Interviewer: The target is an ATP-dependent metalloprotease from Pirellulaceae.

Target sequence: MGIRRRFGYTKIMNTPDSNSSPAKPDEGDTPSRTATAYHEAGHAVMAVSLGRQIHKVTIAPGKQAFGGTRLGHCEIKKGRTKGANDQLEDDVLILLAGMVAEARFTGQYCHRGADRDLKDVANLLCTRAASSRQHVTLRRRMLAKTEHILSDDAHVAAMTIIADELLEKTTISGRAVRHHFHQAQQQHS

Starting minibinder sequence: PESRREAFEAMMELWDRFTEMRRALAEGRSVGGITREQLAAFYEEYKRAQQTGEFRELLERLRRYA

Here is the predicted structure of the unmutated complex.
């Protein structure tokens, strides 16, 4: 069934590939708790910078309805964007922000931690790309834009603070996220 | 940075190819003669490449099958 909500929240989930074998207990293919915290902080900072409301952010593991383990998620309100916006572009920026923020921490992009995000990006971008080459070009453009936005000193500071609080508290409110974002903006203005 | 962006694109192409090849083999279709064991070996190399950022050589080798 499709996902349709007027005033609900859309979960942006950081989920590993569900057909992984549970052969080893603690290592291998699963992002670290710290990498997950930066991933979710990336989603959160991008969402706030684009005017979206956030209900909460968590790095608590969970299970999905179709099997598979959720590593963390941001509950971002659907709907209002500021000004004359391209909502599809904004959604893509928010989706890519998780893996970009994580890569900023780890030094490497990791597909496994962003599998759901990247599937959602592909679905959105296919509505604007007439060919595989256009799809790749558009994805490259959106990644570059995401990297540029998240390289801002205030946004970097916000992601760091939010990730640290997620590691300490596991779950933080949208109010806390907005507070840290605005605090970082004031300190770097 | 440019090198991270280039690695990202190679990583994404590798994943697209893995997805297509796994799907084709599961449906009983041939993909350039690659076996399930060979594809699994490429996937193990891909997992290691995610830690080093070195996707380009792996991609060139996988491209030989399709």
């Amino acid at each position: 069934m499709g996902i349709r909500r007027r005033f609900g929240y859309t979960k942006i989930m950081n989920t590993p590939d569900s057909n992984s074998s549970p052969a080893k207990p603690d290592e291998g293919d699963t992002p670290s708790r710290t990498a997950t915290a930066y991933h979710e902080a990336g989603h959160a900072v991008m969402a706030v910078s684009l005017g979206r409301q956030i209900h909460k952010v968590t790095i608590a593991p969970g299970k999905q309805a179709f099997g598979g383990t959720r590593l963390g998620h941001c509950e971002i309100k659907k709907g209002r964007t500021k000004g004359a916006n391209d909502q599809l572009e904004d959604d893509v920026l928010i989706l890519l922000a998780g893996m970009v923020a994580e890569a900023r921490f780890t030094g490497q992009y990791c597909h496994r931690g962003a599998d759901r995000d990247l599937k959602d990006v592909a679905n959105l971008l296919c509505t604007r790309a007439a060919s595989s080459r256009q799809h790749v070009t558009l994805r490259r453009r959106m990644l570059a834009k995401t990297e540029h936005i998240l390289s801002d000193d205030a946004h970097v500071a916000a992601m760091t603070i939010i990730a640290d609080e997620l590691l300490e508290k596991t779950t933080i409110s949208g109010r806390a996220v907005r507070h840290h974002f605005h605090q970082a903006q004031q300190q770097h203005s | 940075p440019e090198s991270r962006r280039e690695a990202f694109e190679a990583m994404m192409e590798l994943w697209d190819r893995f997805t297509e090849m796994r799907r084709a083999l599961a449906e009983g279709r041939s993909v350039g003669g690659i076996t399930r064991e060979q594809l699994a070996a490429f996937y193990e190399e891909y997992k290691r490449a995610q830690q080093t950022g070195e996707f380009r050589e792996l991609l060139e080798r996988l491209r030989r099958y399709a």

Designer: All structures and binding changes here are computed predictions, and none is confirmed by measurement.

Interviewer: The first trial changes the binder's arginine 5 to glutamate and phenylalanine 8 to histidine. What happens?

Designer: The pair is predicted to weaken binding. In the template, our best design so far, both sit on helix 1. Arg5 forms a salt bridge with the target's Glu147, and Phe8 rests against its Met99, Tyr109, Leu118, Arg139 and Leu143. The variant cannot be placed reliably, but glutamate could repel Glu147, and histidine may be too polar for that largely oily patch.

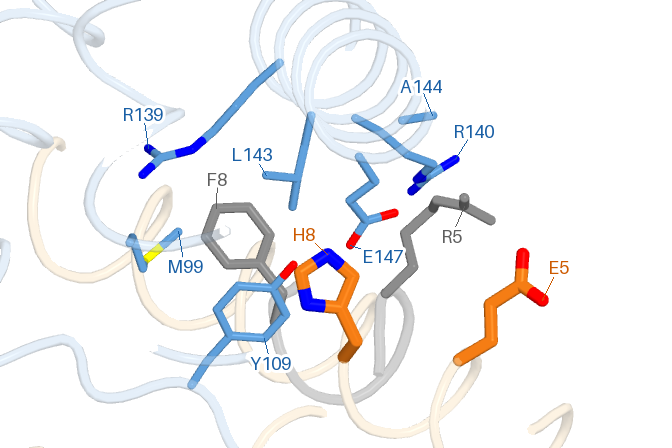
Arginine 5 to glutamate and phenylalanine 8 to histidine, with old side chains gray, new ones orange and target residues, including Met99, Tyr109 and Glu147, blue. These views use one predicted model apiece and draw its polar contacts as dashes; a bond that most other predictions lack is treated as absent in the text.

Interviewer: What about arginine 5 to glycine, tyrosine 43 to methionine and glutamine 50 to tyrosine?

Designer: Predicted binding is reduced. Glycine cannot keep the salt bridge, and methionine lacks the hydroxyl of Tyr43, a helix 2 residue hydrogen-bonded to the target's Arg112. Gln50, on the same helix, only grazes the target loop from Gln108 to Arg112. The new contacts are uncertain.

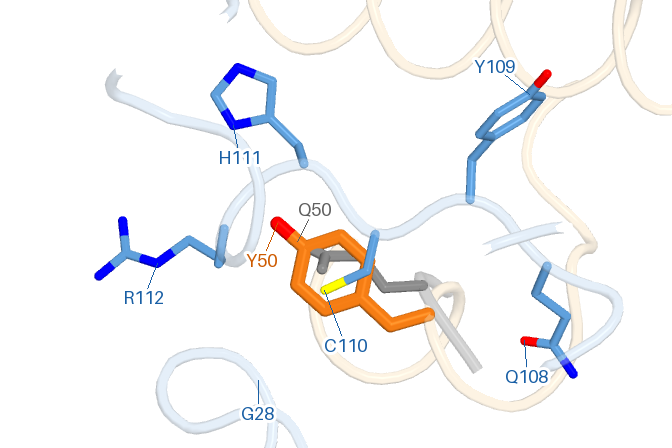
Glutamine 50 to tyrosine, beside target residues Gln108 to Arg112.

Interviewer: And phenylalanine 8 to tyrosine, glutamate 9 to alanine and lysine 47 to proline?

Designer: These are predicted to be harmful, with no dependable placement. Alanine shortens a side chain that lay against the target's Arg140, and tyrosine brings a hydroxyl to the oily patch. Lys47 only skims the target's Asp29, but proline could disrupt helix 2.

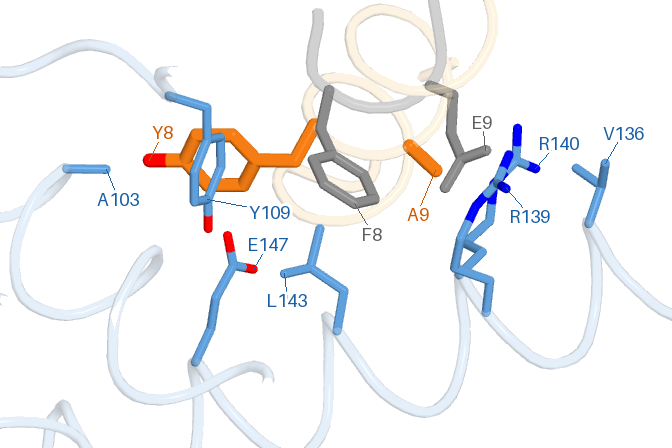
Phenylalanine 8 to tyrosine and glutamate 9 to alanine, overlaid on the template's pose near target Tyr109, Arg140 and Leu143.

Interviewer: How do arginine 4 to histidine and glutamine 50 to aspartate fare?

Designer: They are predicted to diminish binding. Arg4, on helix 1, leans on the target's Tyr109, which the shorter histidine may not reach. Aspartate adds a charge beside the target loop. The arrangement is too uncertain to blame either.

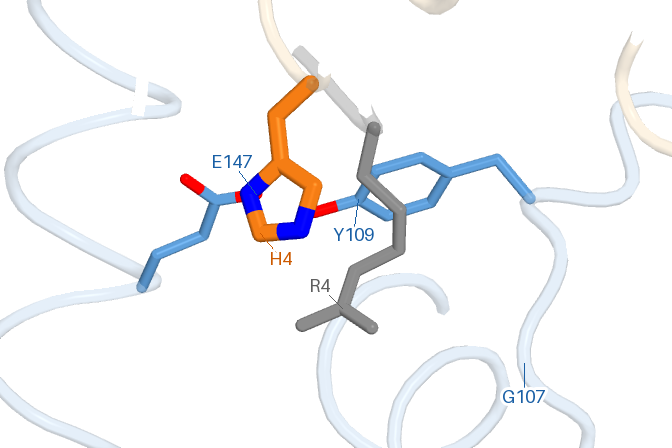
Arginine 4 to histidine, overlaid on the template's pose near target Gly107, Tyr109 and Glu147.

Interviewer: What comes of methionine 12 to glycine with tyrosine 43 to tryptophan?

Designer: Predicted binding is reduced, and the fit is unresolved. Met12, on helix 1, lies against the target's His111, Leu118 and Arg139. Glycine removes that side chain and may loosen the helix, while tryptophan may not reproduce the hydrogen bond to Arg112.

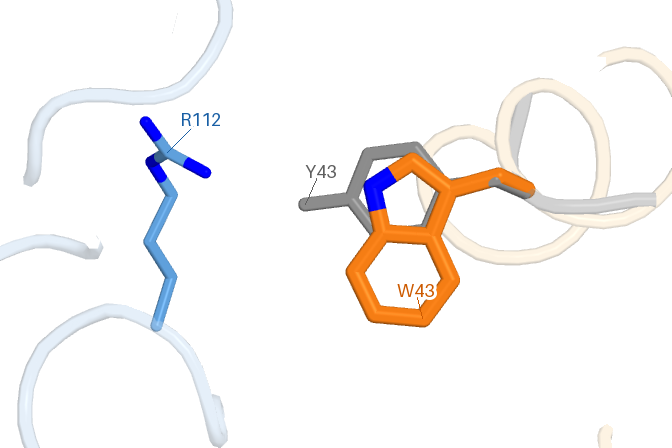
Tyrosine 43 to tryptophan, overlaid on the template's pose near target Arg112.

Interviewer: Suppose phenylalanine 8 to tyrosine comes with arginine 22 to methionine?

Designer: That is predicted to weaken binding, without a trustworthy pose. Arg22, on helix 1, has no lasting hold on the target, so suspicion falls on burying tyrosine's hydroxyl, although an indirect effect of Met22 remains possible.

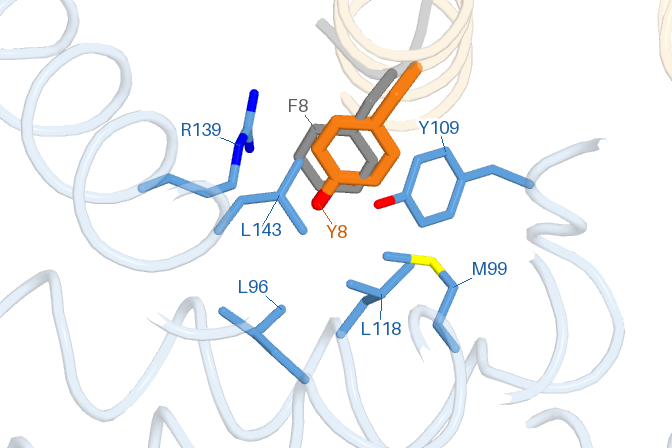
Phenylalanine 8 to tyrosine, among target Met99, Tyr109, Leu118 and Leu143.

Interviewer: Next come arginine 5 to phenylalanine and glutamine 50 to arginine.

Designer: Together they are predicted to be harmful. Phenylalanine might preserve Arg5's contact with the target's Ala144, but cannot pair with Glu147. Arginine offers more reach toward the target loop, though where it settles is unclear.

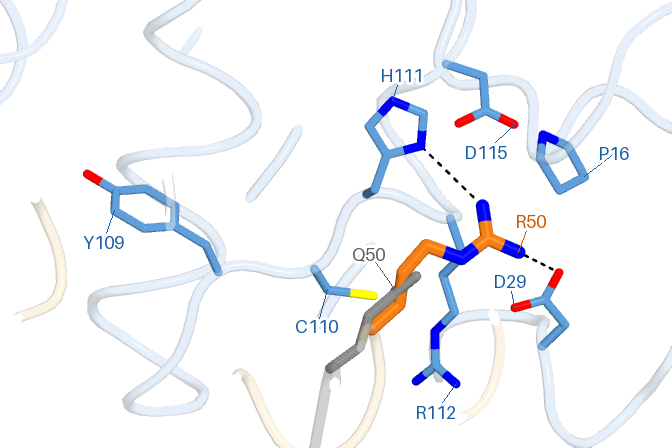
Glutamine 50 to arginine, near target Tyr109, His111 and Asp115.

Interviewer: What of arginine 5 to glutamine, methionine 12 to phenylalanine and tryptophan 15 to lysine?

Designer: The set is predicted to diminish binding and yields no credible docking. On helix 1, it removes the charge facing the target's Glu147, stiffens the side chain against Leu118 and discards the ring resting on His111. Any of these could matter.

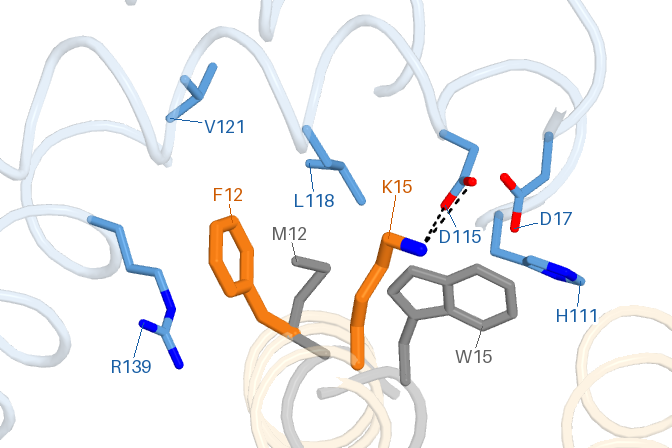
Methionine 12 to phenylalanine and tryptophan 15 to lysine, near target His111, Leu118 and Arg139.

Interviewer: And methionine 11 to threonine, glutamine 50 to leucine and glutamine 51 to tyrosine?

Designer: Predicted binding is reduced. Met11, on helix 1, reaches the target's Tyr109 and His111, and threonine may fall short. Both helix 2 glutamines only brush the target, and their replacements cannot be located with confidence.

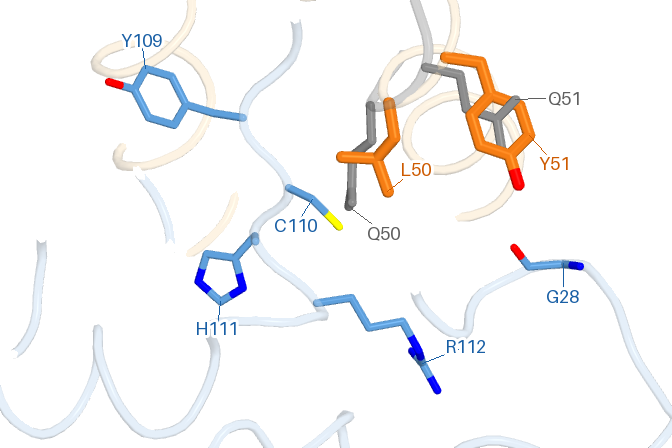
Glutamine 50 to leucine and glutamine 51 to tyrosine, overlaid on the template's pose near target Tyr109 to Arg112.

Interviewer: How about arginine 4 to phenylalanine with tryptophan 15 to arginine?

Designer: This is predicted to weaken binding. A ring replaces the charge beside the target's Tyr109, and a charge replaces the ring beside His111. Either pairing is chemically reasonable, so without a reliable pose the loss is unexplained.

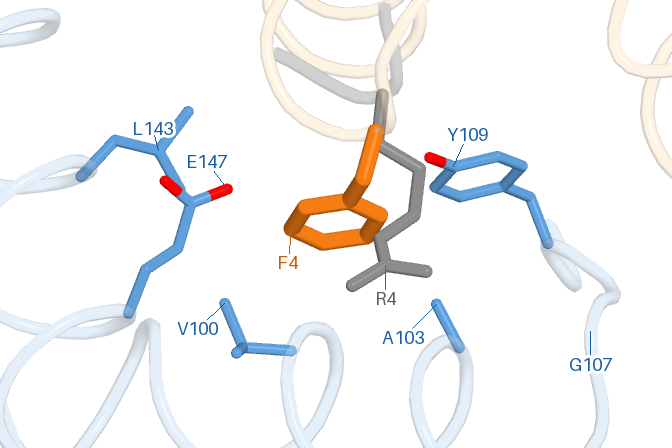
Arginine 4 to phenylalanine, near target Ala103, Tyr109 and Glu147.

Interviewer: Take methionine 11 to leucine, tyrosine 46 to threonine and glutamine 50 to aspartate.

Designer: They are predicted to be harmful, and the placement is doubtful. Branched leucine may fit the target's Tyr109 and His111 less well than flexible methionine. Tyr46, on helix 2, hardly meets His111. Asp50 again appears with other edits, leaving its share unknown.

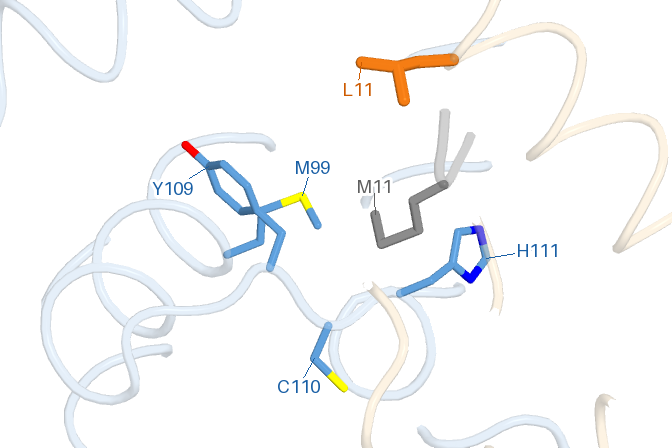
Methionine 11 to leucine, overlaid on the template's pose near target Met99, Tyr109 and His111.

Interviewer: What follows from methionine 12 to alanine, tyrosine 43 to phenylalanine and threonine 52 to alanine?

Designer: Predicted binding is reduced, so the starting design remains the template. Ala12 offers the target's Leu118 little surface, and Phe43 has no hydroxyl for Arg112. Thr52, on helix 2, bonds to the target's Gln108 through backbone, which alanine could preserve, but the variant's contacts are unsettled.

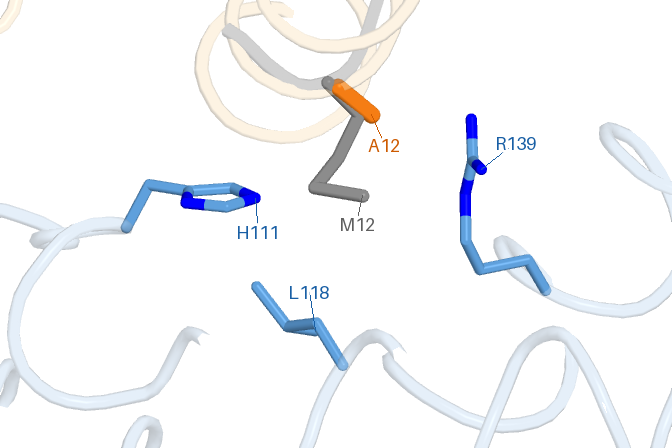
Methionine 12 to alanine, overlaid on the template's pose near target His111, Leu118 and Arg139.

Interviewer: What about phenylalanine 8 to leucine, tryptophan 15 to histidine and glutamine 50 to arginine?

Designer: These are predicted to strengthen binding greatly, and all three enter the template. The binder settles into a different position. Leu8 keeps the target's Met99, Tyr109 and Leu143, trading Leu118 and Arg139 for Val100. Where Trp15 rested on His111, His15 meets Asp115 and Leu118 and hydrogen-bonds to the backbone of Lys119.

Arg50 turns a glancing touch into close contact with the target's Tyr109 and Cys110, backbone hydrogen bonds to Tyr109 and His111, and a salt bridge with Asp115. Elsewhere, the binder's Arg4 moves from Tyr109 to Ala103 and Arg104, Met11 leaves His111, and Thr52 releases Gln108.

Smaller side chains on helix 1 may permit this seating, but no edit earns the credit alone. Arg50 also appeared with Phe5, where predicted binding fell, so context seems to matter.

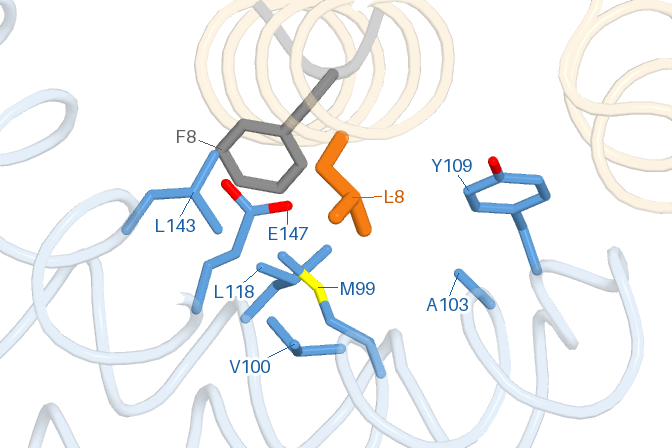
Phenylalanine 8 to leucine, among target Met99, Val100, Tyr109 and Leu143.

Interviewer: And serine 3 to threonine with threonine 19 to methionine?

Designer: The pair is predicted to boost binding, and both carry forward. Position 3, in a loop, stays clear of the target either way. On helix 1, Thr19 made no persistent contact, whereas Met19 reaches the target's Lys119, probably lying along its hydrocarbon stem. That is the likelier contributor, though it is not isolated.

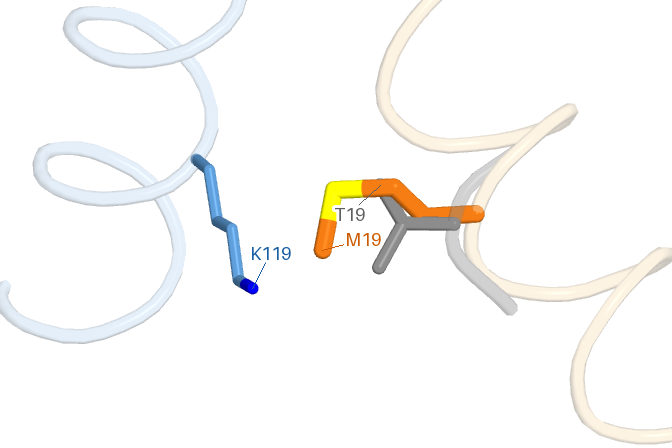
Threonine 19 to methionine, beside target Lys119.

Interviewer: How do methionine 11 to alanine, tyrosine 43 to valine and lysine 47 to methionine do?

Designer: They are predicted to be very harmful. Met11 now touches the target's Met99 and Tyr109, and alanine keeps only Tyr109. Val43 gives up a faint touch on Asp115, and Met47 loses the salt bridge Lys47 now makes with Asp29. The binder moves, and although its Phe55 gains His111, its Ala7 and Arg50 lose contacts with Tyr109. Met11 may help hold that region together.

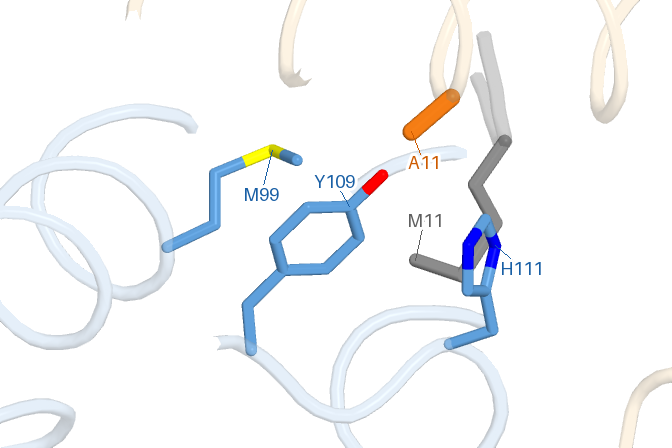
Methionine 11 to alanine, with the template overlaid on the new pose near target Met99, Tyr109 and His111.

Interviewer: What about arginine 4 to tryptophan, tyrosine 43 to asparagine and arginine 50 to lysine?

Designer: Predicted binding is sharply reduced. Trp4 lies against the target's Val100, Ala103 and Glu147, escaping Arg4's like-charge neighbor Arg104 but sacrificing its salt bridge with Glu147. Asn43 falls out of contact. Lys50 still pairs with Asp115, yet loses the hydrogen bonds to the Tyr109 and His111 backbone. Charge alone seems insufficient here, since arginine's broad tip can donate hydrogen bonds in several directions.

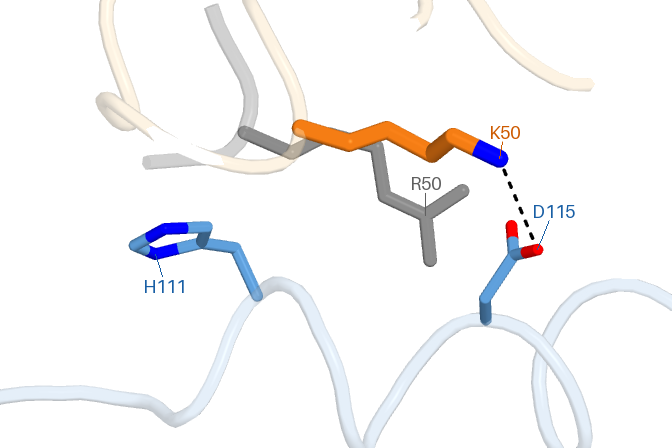
Arginine 50 to lysine, with the template overlaid on the new pose near target His111 and Asp115.

Interviewer: And lysine 47 to leucine with glutamine 51 to arginine?

Designer: Predicted binding is essentially unchanged, and the template stays. Leu47 forfeits the salt bridge with the target's Asp29. Arg51 exchanges contact with Cys110 for a light brush past Gly107 and Gln108. Both old contacts look dispensable, which suggests that losing Asp29 was not the main problem in the trial with Met47.

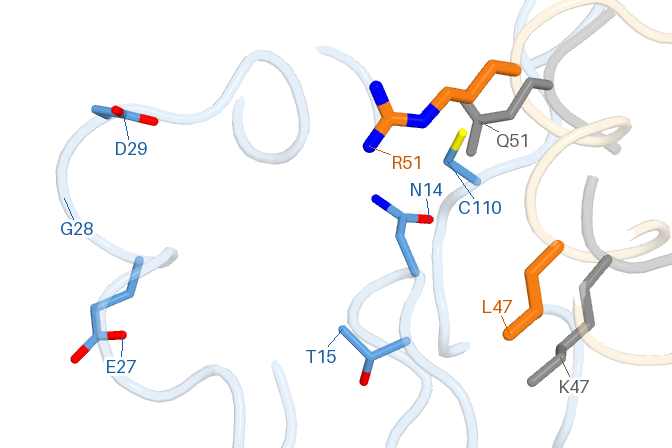
Glutamine 51 to arginine and lysine 47 to leucine, near target Gly28, Asp29 and Cys110.

Interviewer: What happens with histidine 15 to valine, tyrosine 46 to aspartate and lysine 47 to arginine?

Designer: They are predicted to diminish binding substantially. Val15 retains the target's Leu118 and Lys119, Asp46 loses a marginal contact with Asp115 and Leu118, and Arg47 only grazes Asp29. As the binder repositions, its Met11 takes over Leu118 from Met12, while Arg50 loses its backbone bond to Tyr109 and Phe55 leaves that residue. Repulsion between Asp46 and the target's Asp115 is one possible cause.

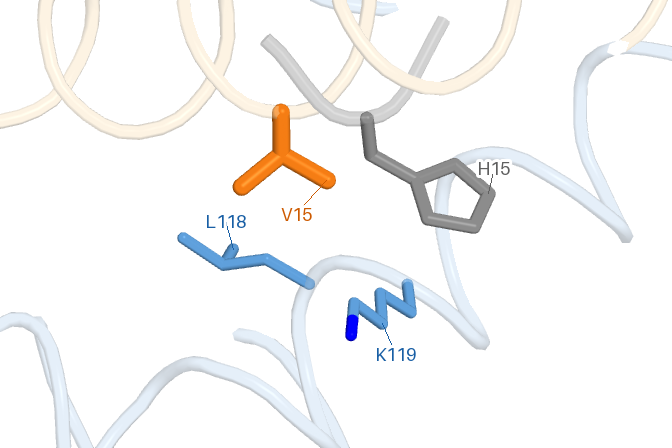
Histidine 15 to valine, with the template overlaid on the new pose near target Leu118 and Lys119.

Interviewer: Which design comes out best?

Designer: The template carrying serine 3 to threonine, phenylalanine 8 to leucine, tryptophan 15 to histidine, threonine 19 to methionine and glutamine 50 to arginine. Its predicted binding is greatly improved over the start, with a confidently modelled interface.

Final sequence: PETRREALEAMMELHDRFMEMRRALAEGRSVGGITREQLAAFYEEYKRARQTGEFRELLERLRRYA

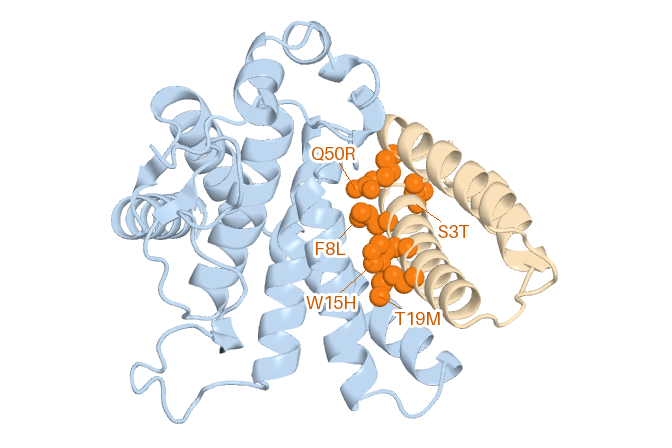
The whole final complex, with the target pale blue, the binder pale orange and side chains that differ from the start as orange spheres.

Interviewer: What does this target want from a binder?

Designer: The predictions favor a nonpolar stripe along helix 1, with Leu8, Met11 and Met12 covering the target's Leu96, Met99, Val100, Tyr109, Leu118 and Leu143. The binder's His15 and Met19 extend it toward Lys119. Complementary charges flank it, with the binder's Arg4 and Arg5 facing Glu147 and its Asp16 facing Arg139 and His135. On helix 2, they favor arginine at 50, which engages both Asp115 and the loop backbone, while positions 47 and 51 seem more tolerant.

They disfavor polar rings at binder position 8, small residues at 11 and 12, removing the positive charge at 4 or 5, and lysine at 50. Because every trial combines edits, each preference is an inference, but every large predicted loss includes a weakened hold on the target's Tyr109.